This site on a DUF3168 domain-containing protein from Oscillospiraceae poses a mixed chemical problem. Aromatic side chains on its strands lie beside a long loop rich in acidic and polar residues, so a binder must cover nonpolar surface while also providing partners for charges and backbone groups. The starting design is a helical minibinder of 91 residues.

Target sequence: MTKYEAIHAFFSSFGIPAYEEHSVPDYLDDAQTEENSPPYITYQAAADSFRGEPAAITADVWDCSESWQFVHEKAAEIAAYIGRFRRLVCDDGYIVVTKGSPFAQDYADGIYKRAYLNLNLTFITN

Starting binder sequence: HLSPGERARLVRRYMPEYAEFFREELARYAPYLRSAQTSLGRKILILKILRRAYRRLLARHPEHEAVVREAAREFAREHLGELRRMQRGEQ

Co-folded model of the target and the binder:
Amino acid sequence: MTKYEAIHAFFSSFGIPAYEEHSVPDYLDDAQTEENSPPYITYQAAADSFRGEPAAITADVWDCSESWQFVHEKAAEIAAYIGRFRRLVCDDGYIVVTKGSPFAQDYADGIYKRAYLNLNLTFITN
Amino acid sequence: HLSPGERARLVRRYMPEYAEFFREELARYAPYLRSAQTSLGRKILILKILRRAYRRLLARHPEHEAVVREAAREFAREHLGELRRMQRGEQ
Repeated sequence: MTKYEAIHAFFSSFGIPAYEEHSVPDYLDDAQTEENSPPYITYQAAADSFRGEPAAITADVWDCSESWQFVHEKAAEIAAYIGRFRRLVCDDGYIVVTKGSPFAQDYADGIYKRAYLNLNLTFITN
Repeated sequence: HLSPGERARLVRRYMPEYAEFFREELARYAPYLRSAQTSLGRKILILKILRRAYRRLLARHPEHEAVVREAAREFAREHLGELRRMQRGEQ
């Protein structure tokens, strides 16, 4: 499993779909006729080299219900799973995941409730 | 069972109907597009608007789902520039 596959698997492990931000279906991808609406997680594409230094990335939990309860519970679930830190195993080493500070912030984004998450990823190569 | 010519004619017939439904749904959600904070949030909402127009057109023509789907896709292709401008928060 590549480091990118390990990151996707991490975000996909919380019971709702996860998309890297550039993988959300587009207008010509027949998305308008598919049931690909929230709730889901979107996460920032890993852009830069991660040679032993933490990389700050962001993610969002999206929901369209009338209450903030779902995004708050999901953010808490993710926070609890990370705990103090979480190791993601990949082919060439592992990734240490830690929570950023603040970990979560609420945004109303049109009709959606969005929990904006801050994470740090440290890539440890063999 | 439709020939390619019959399919093309129905797509052309249904595209104005789809456009009407899209305009109605867009008007309903326009305040929320203006209040959206991110390009991705606007994209997600525009996709919802397109899906709502699709479902309304399908409800009108349930026997022609493949044609309705193609009309929705062709509408998005023809109006891609407008959809992208709305996503960027442009008028």

All structures and binding outcomes described here are computed predictions, not measurements. Each candidate carries replacements in the template, the best binder so far.

## Candidate 1: L40W

With L40W in helix 2, predicted binding is much weaker. Leucine rests against target Val24, Thr42 and Trp62, and tryptophan also reaches target Glu21 and Tyr40. Binder Tyr29 and Lys43 lose contacts, however, suggesting that the large ring disturbs the fit elsewhere.

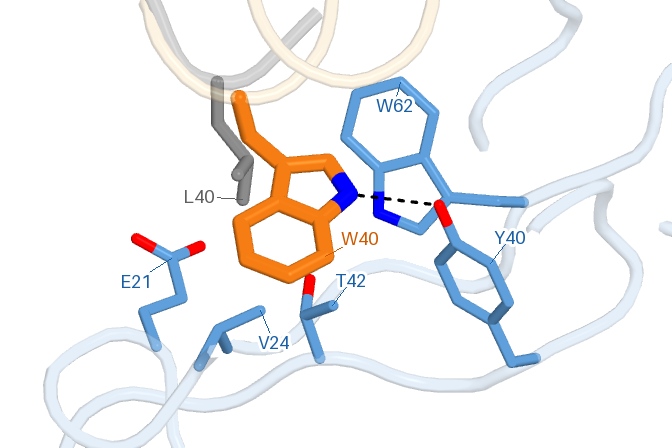
L40W, with the old side chain gray, the new one orange, and target Glu21, Val24, Tyr40, Thr42 and Trp62 blue. These views use one predicted model apiece and draw its polar contacts as dashes; some don't hold up in repeat predictions, and the text doesn't count them.

## Candidate 2: Q87E

Q87E in helix 3 leaves predicted binding essentially unchanged and is not kept. Glutamate preserves the hydrogen bond to target Tyr27, and glutamine's additional packing on that residue appears dispensable.

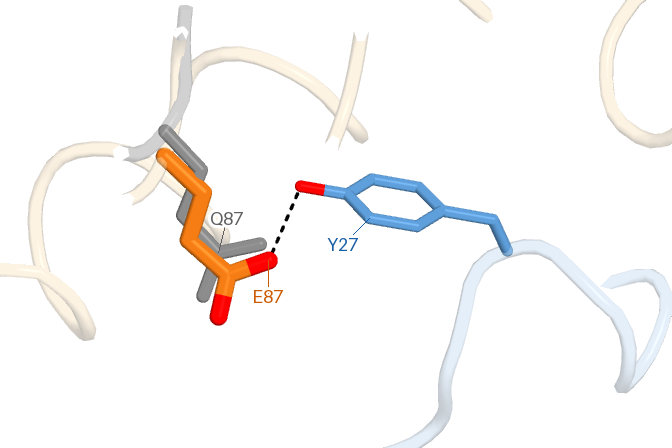
Q87E beside target Tyr27.

## Candidate 3: Q37R and L47N

Q37R in the binder's loop and L47N in helix 2 together come out level in the prediction, so the template stands. Arginine adds a hydrogen bond to the backbone of target Ala108. Asparagine trades leucine's packing on target Tyr27 for contact with Ala31 and a bond to the Pro25 backbone. Their separate effects are unresolved.

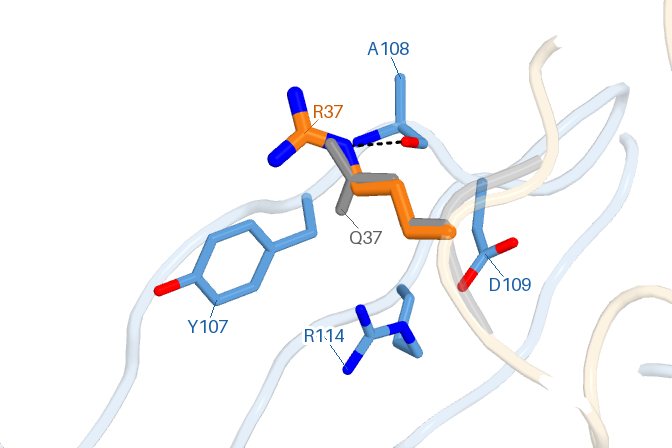
Q37R with target Tyr107, Ala108, Asp109 and Arg114.

## Candidate 4: K48H

K48H in helix 2 is expected to help, and it enters the template. Both side chains lie against target Ile111, so the direct contact does not explain the gain. The benefit may be indirect, since binder Arg51 acquires hydrogen bonds to target Asn36 and Ser37, and binder Arg69 to the backbone of target Thr33.

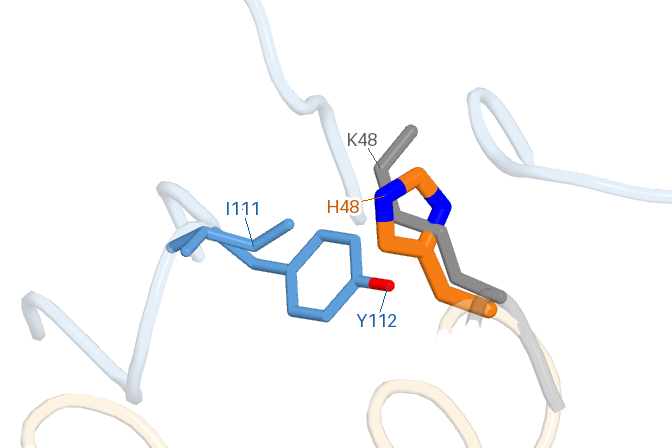
K48H near target Ile111 and Tyr112.

## Candidate 5: Q37R

Q37R, now alone, comes out behind in the prediction. Arginine keeps the backbone hydrogen bond to target Asp109 but lacks this template's packing on Asp109 and bond to target Arg114. The cost may arise further away, where binder Lys43 loses its salt bridge to target Asp26 and binder Ile44 its bond to target Tyr112.

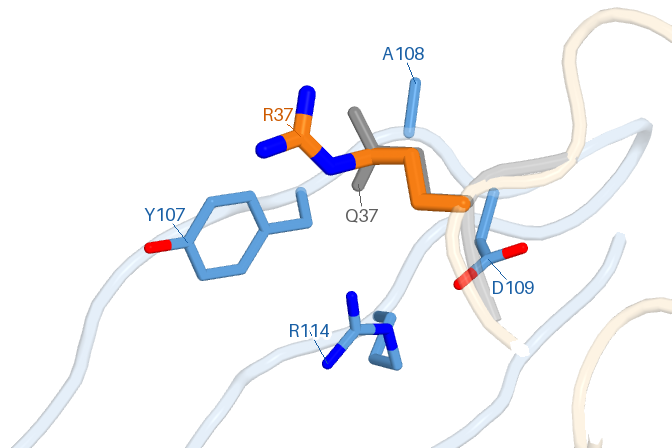
Q37R among target Tyr107, Ala108, Asp109 and Arg114.

## Candidate 6: L50Y

L50Y in helix 2 is predicted to diminish binding. Leucine touches both Tyr27 and Gln32 of the target, whereas tyrosine retains only Gln32. The rigid ring probably fits this part of the loop less well than a compact aliphatic group.

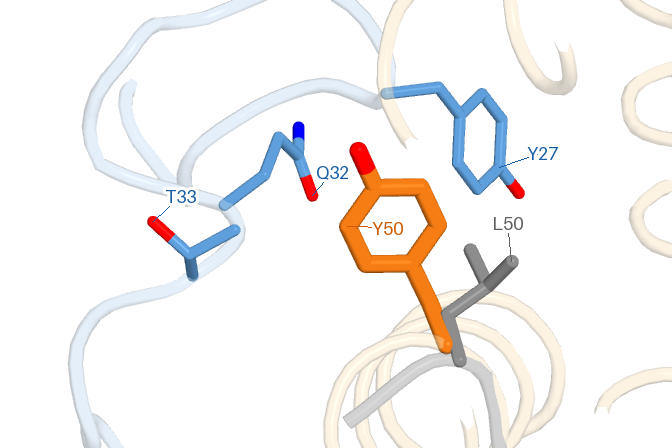
L50Y with target Tyr27, Gln32 and Thr33.

## Candidate 7: L45K and R69M

Combining L45K in helix 2 with R69M in helix 3 is predicted to destabilize the complex severely. The binder cannot be placed reliably, so its new contacts are unknown. Lysine puts a charge where leucine met target Ile111, and methionine cannot reproduce arginine's polar bonds to target Thr33 and Glu34. Either could contribute.

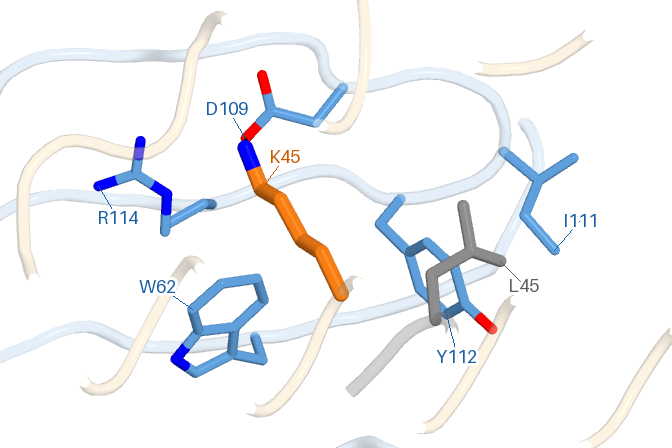
L45K with target Trp62, Asp109, Ile111, Tyr112 and Arg114.

## Candidate 8: R69K

R69K makes no clear difference to predicted binding and is not adopted. Lysine still touches target Thr33 but gives up the hydrogen bonds to it and the salt bridge to target Glu34. Those bonds apparently add little, which casts suspicion on L45K in the preceding pair without isolating it.

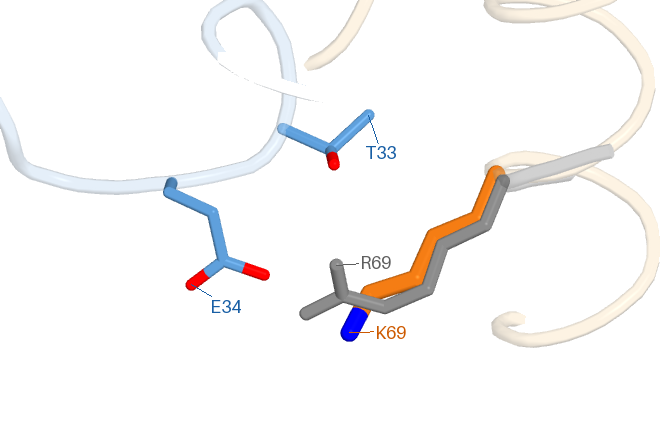
R69K beside target Thr33 and Glu34.

## Candidate 9: Y32H and L80R

Y32H in helix 1 and L80R in helix 3 are jointly predicted to boost binding, and both are carried forward. Histidine keeps tyrosine's contacts with target Gly110 and Ile111, while arginine stays on target Leu28 and leaves Tyr27. Binder Leu47 gains packing on target Pro25 and Gln32. Added positive charge may suit the acidic loop, but neither replacement can be credited alone.

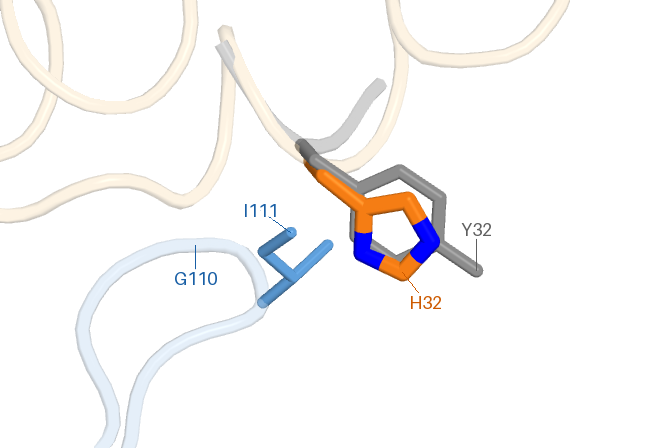
Y32H next to target Gly110 and Ile111.

## Candidate 10: R51Q

With R51Q in helix 2, predicted binding is stronger, and this candidate becomes the template. Glutamine preserves hydrogen bonds to target Asn36 and the Ala31 and Glu34 backbones, along with packing on Gln32, but drops the bond to Ser37. The shorter side chain may let the helices settle better, as binder Leu45 now reaches target Tyr112 and binder Ala76 reaches target Tyr27.

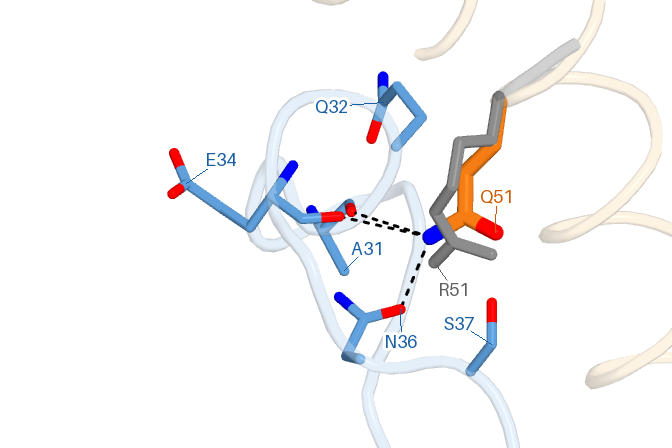
R51Q with target Ala31, Gln32, Glu34, Asn36 and Ser37.

## Candidate 11: T38P

T38P in the binder's loop is expected to hurt considerably. Threonine hydrogen-bonds to target Asp109, whereas proline makes no lasting contact. Proline has no hydrogen-bond donor and restricts the backbone, which may also explain why binder Gln37, Ile44 and Ile46 lose contacts.

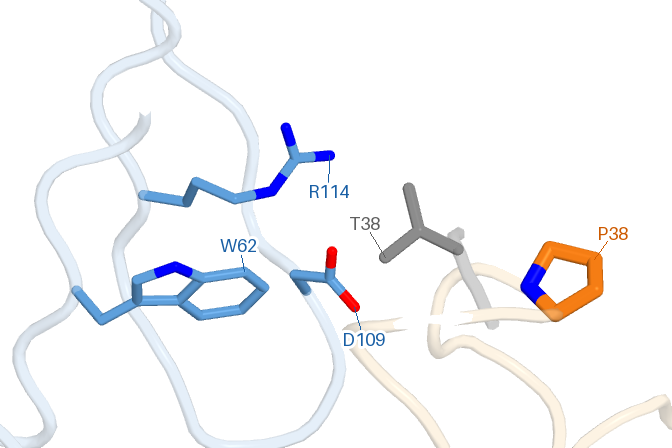
T38P near target Trp62, Asp109 and Arg114.

## Candidate 12: L40Q

L40Q is about neutral in the prediction, and leucine stays. Glutamine still lies against target Val24 and Trp62, though no longer Thr42. Taken with L40W, this suggests that the position tolerates polarity more readily than bulk.

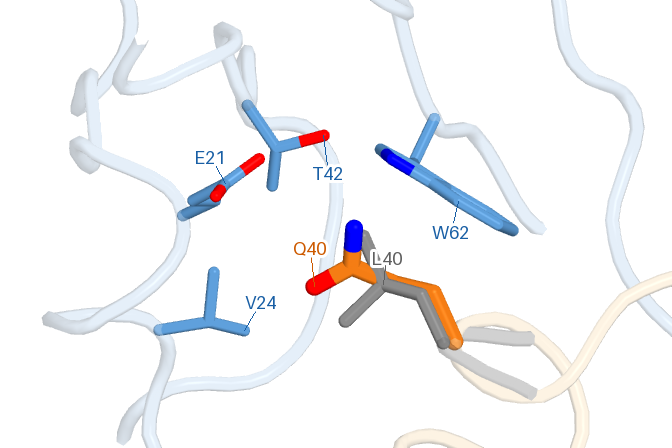
L40Q with target Glu21, Val24, Thr42 and Trp62.

## Candidate 13: Q51E and L83S

Q51E, paired with L83S in helix 3, comes out far behind in the prediction. Glutamate bonds to target Ser37 but forfeits glutamine's hydrogen bonds and brings a negative charge close to target Glu34. Serine loses leucine's hold on target Tyr27. Repulsion, missing donors and lost packing are all plausible causes.

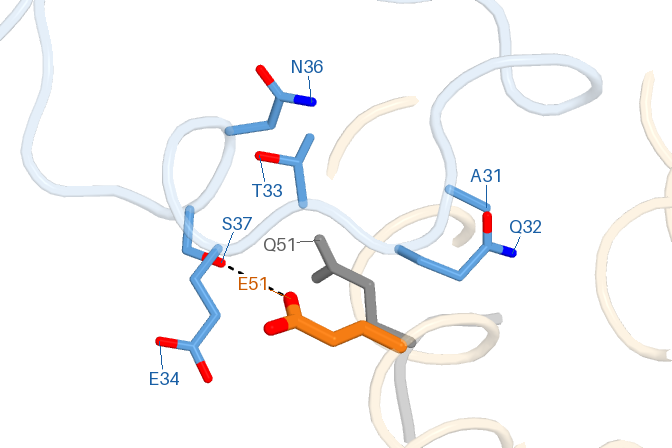
Q51E with target Ala31, Gln32, Thr33, Glu34, Asn36 and Ser37.

## Candidate 14: Q37K

After Q37K, predicted binding is about the same, and the template is retained. Lysine keeps the packing and backbone hydrogen bond to target Asp109 while losing target Tyr107 and Arg114. The missing Arg114 bond is therefore unlikely to account by itself for the result with Q37R alone.

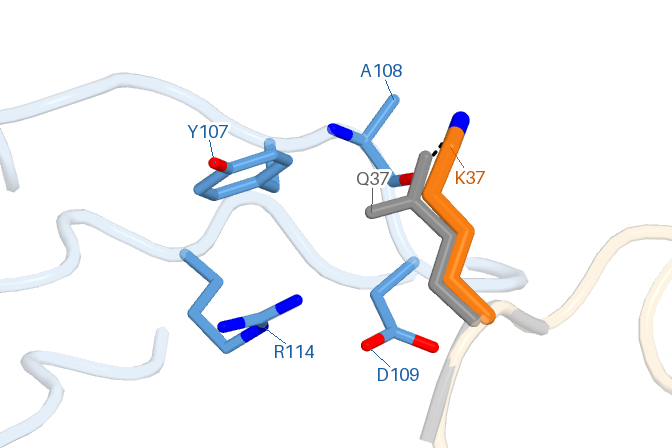
Q37K near target Tyr107, Ala108, Asp109 and Arg114.

## Candidate 15: G41A and Q51R

With G41A and Q51R, both in helix 2, predicted binding is much weaker. Glycine only grazes target Trp62, Asp109 and Tyr112, whereas alanine sits against Trp62 and Asp109, and binder Gln37 and Lys43 lose contacts. Arginine regains target Ser37 but reverses an earlier favorable replacement. Crowding by the new methyl group may add to that cost, although G41A is not examined alone.

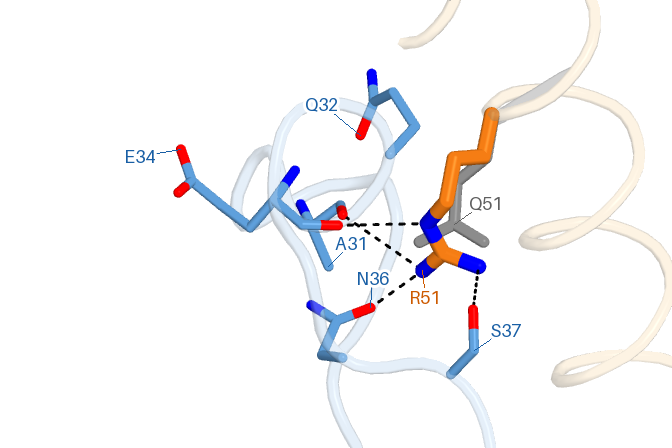
Q51R among target Ala31, Gln32, Glu34, Asn36 and Ser37.

## Candidate 16: L45D and R80V

L45D with R80V is predicted to diminish binding sharply. Aspartate touches target Gly110 and Ile111 and bonds to the Ile111 backbone, but lacks leucine's contact with Tyr112. Valine, like arginine, meets target Leu28. A carboxylate on nonpolar surface is probably costly, and both replacements make the binder less positive against an acidic target.

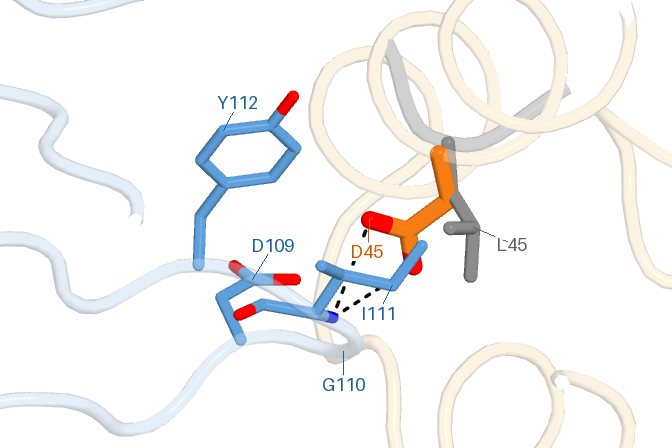
L45D beside target Asp109, Gly110, Ile111 and Tyr112.

## Candidate 17: I44L and R77F

I44L in helix 2 and R77F in helix 3 are together predicted to destabilize the complex. Leucine keeps target Tyr40, Trp62 and Tyr112 but misses Pro38. Phenylalanine exchanges a salt bridge to target Asp30 for a glancing contact with Leu28. Either loss could be responsible.

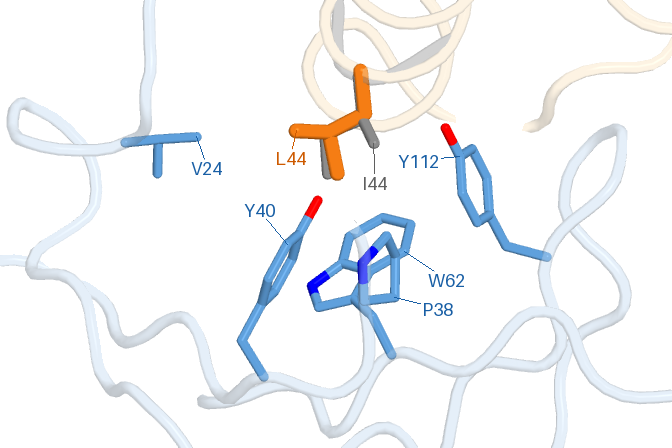
I44L with target Val24, Pro38, Tyr40, Trp62 and Tyr112.

## What the predictions favor

The best design is candidate 10, which carries Y32H, K48H, R51Q and L80R. It comes out far ahead of the starting design in the prediction, and its interface is modelled with confidence.

Final binder sequence: HLSPGERARLVRRYMPEYAEFFREELARYAPHLRSAQTSLGRKILILHILQRAYRRLLARHPEHEAVVREAAREFAREHRGELRRMQRGEQ

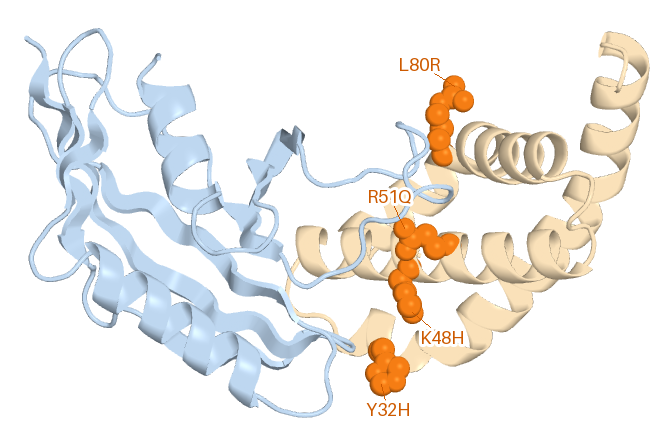
The final complex, with the target pale blue, the binder pale orange and side chains that differ from the start as orange spheres.

The predictions favor a largely aliphatic face on helix 2. Binder Leu40, Ile44 and Leu45 cover the patch around target Trp62, Ile111 and Tyr112, while binder Ile46, Leu47 and Leu50 join Leu83 of helix 3 around target Tyr27. At the polar edges, they favor histidine over lysine at binder position 48, a neutral amide donor at 51, and threonine at 38 facing target Asp109. Binder Lys43, Arg55, Arg73, Arg77 and Arg84 pair with the acidic loop, and binder His32 and Arg80 are supported only as a pair.

Binder positions 69 and 87 tolerate conservative replacements, and position 40 accepts glutamine. The predictions argue against large rings at 40 or 50, proline at 38 and, in the K48H background, arginine at 37. Evidence from paired replacements also cautions against charge at 45, an acid at 51, a larger residue at 41, and giving up the contacts at 44, 77 or 83.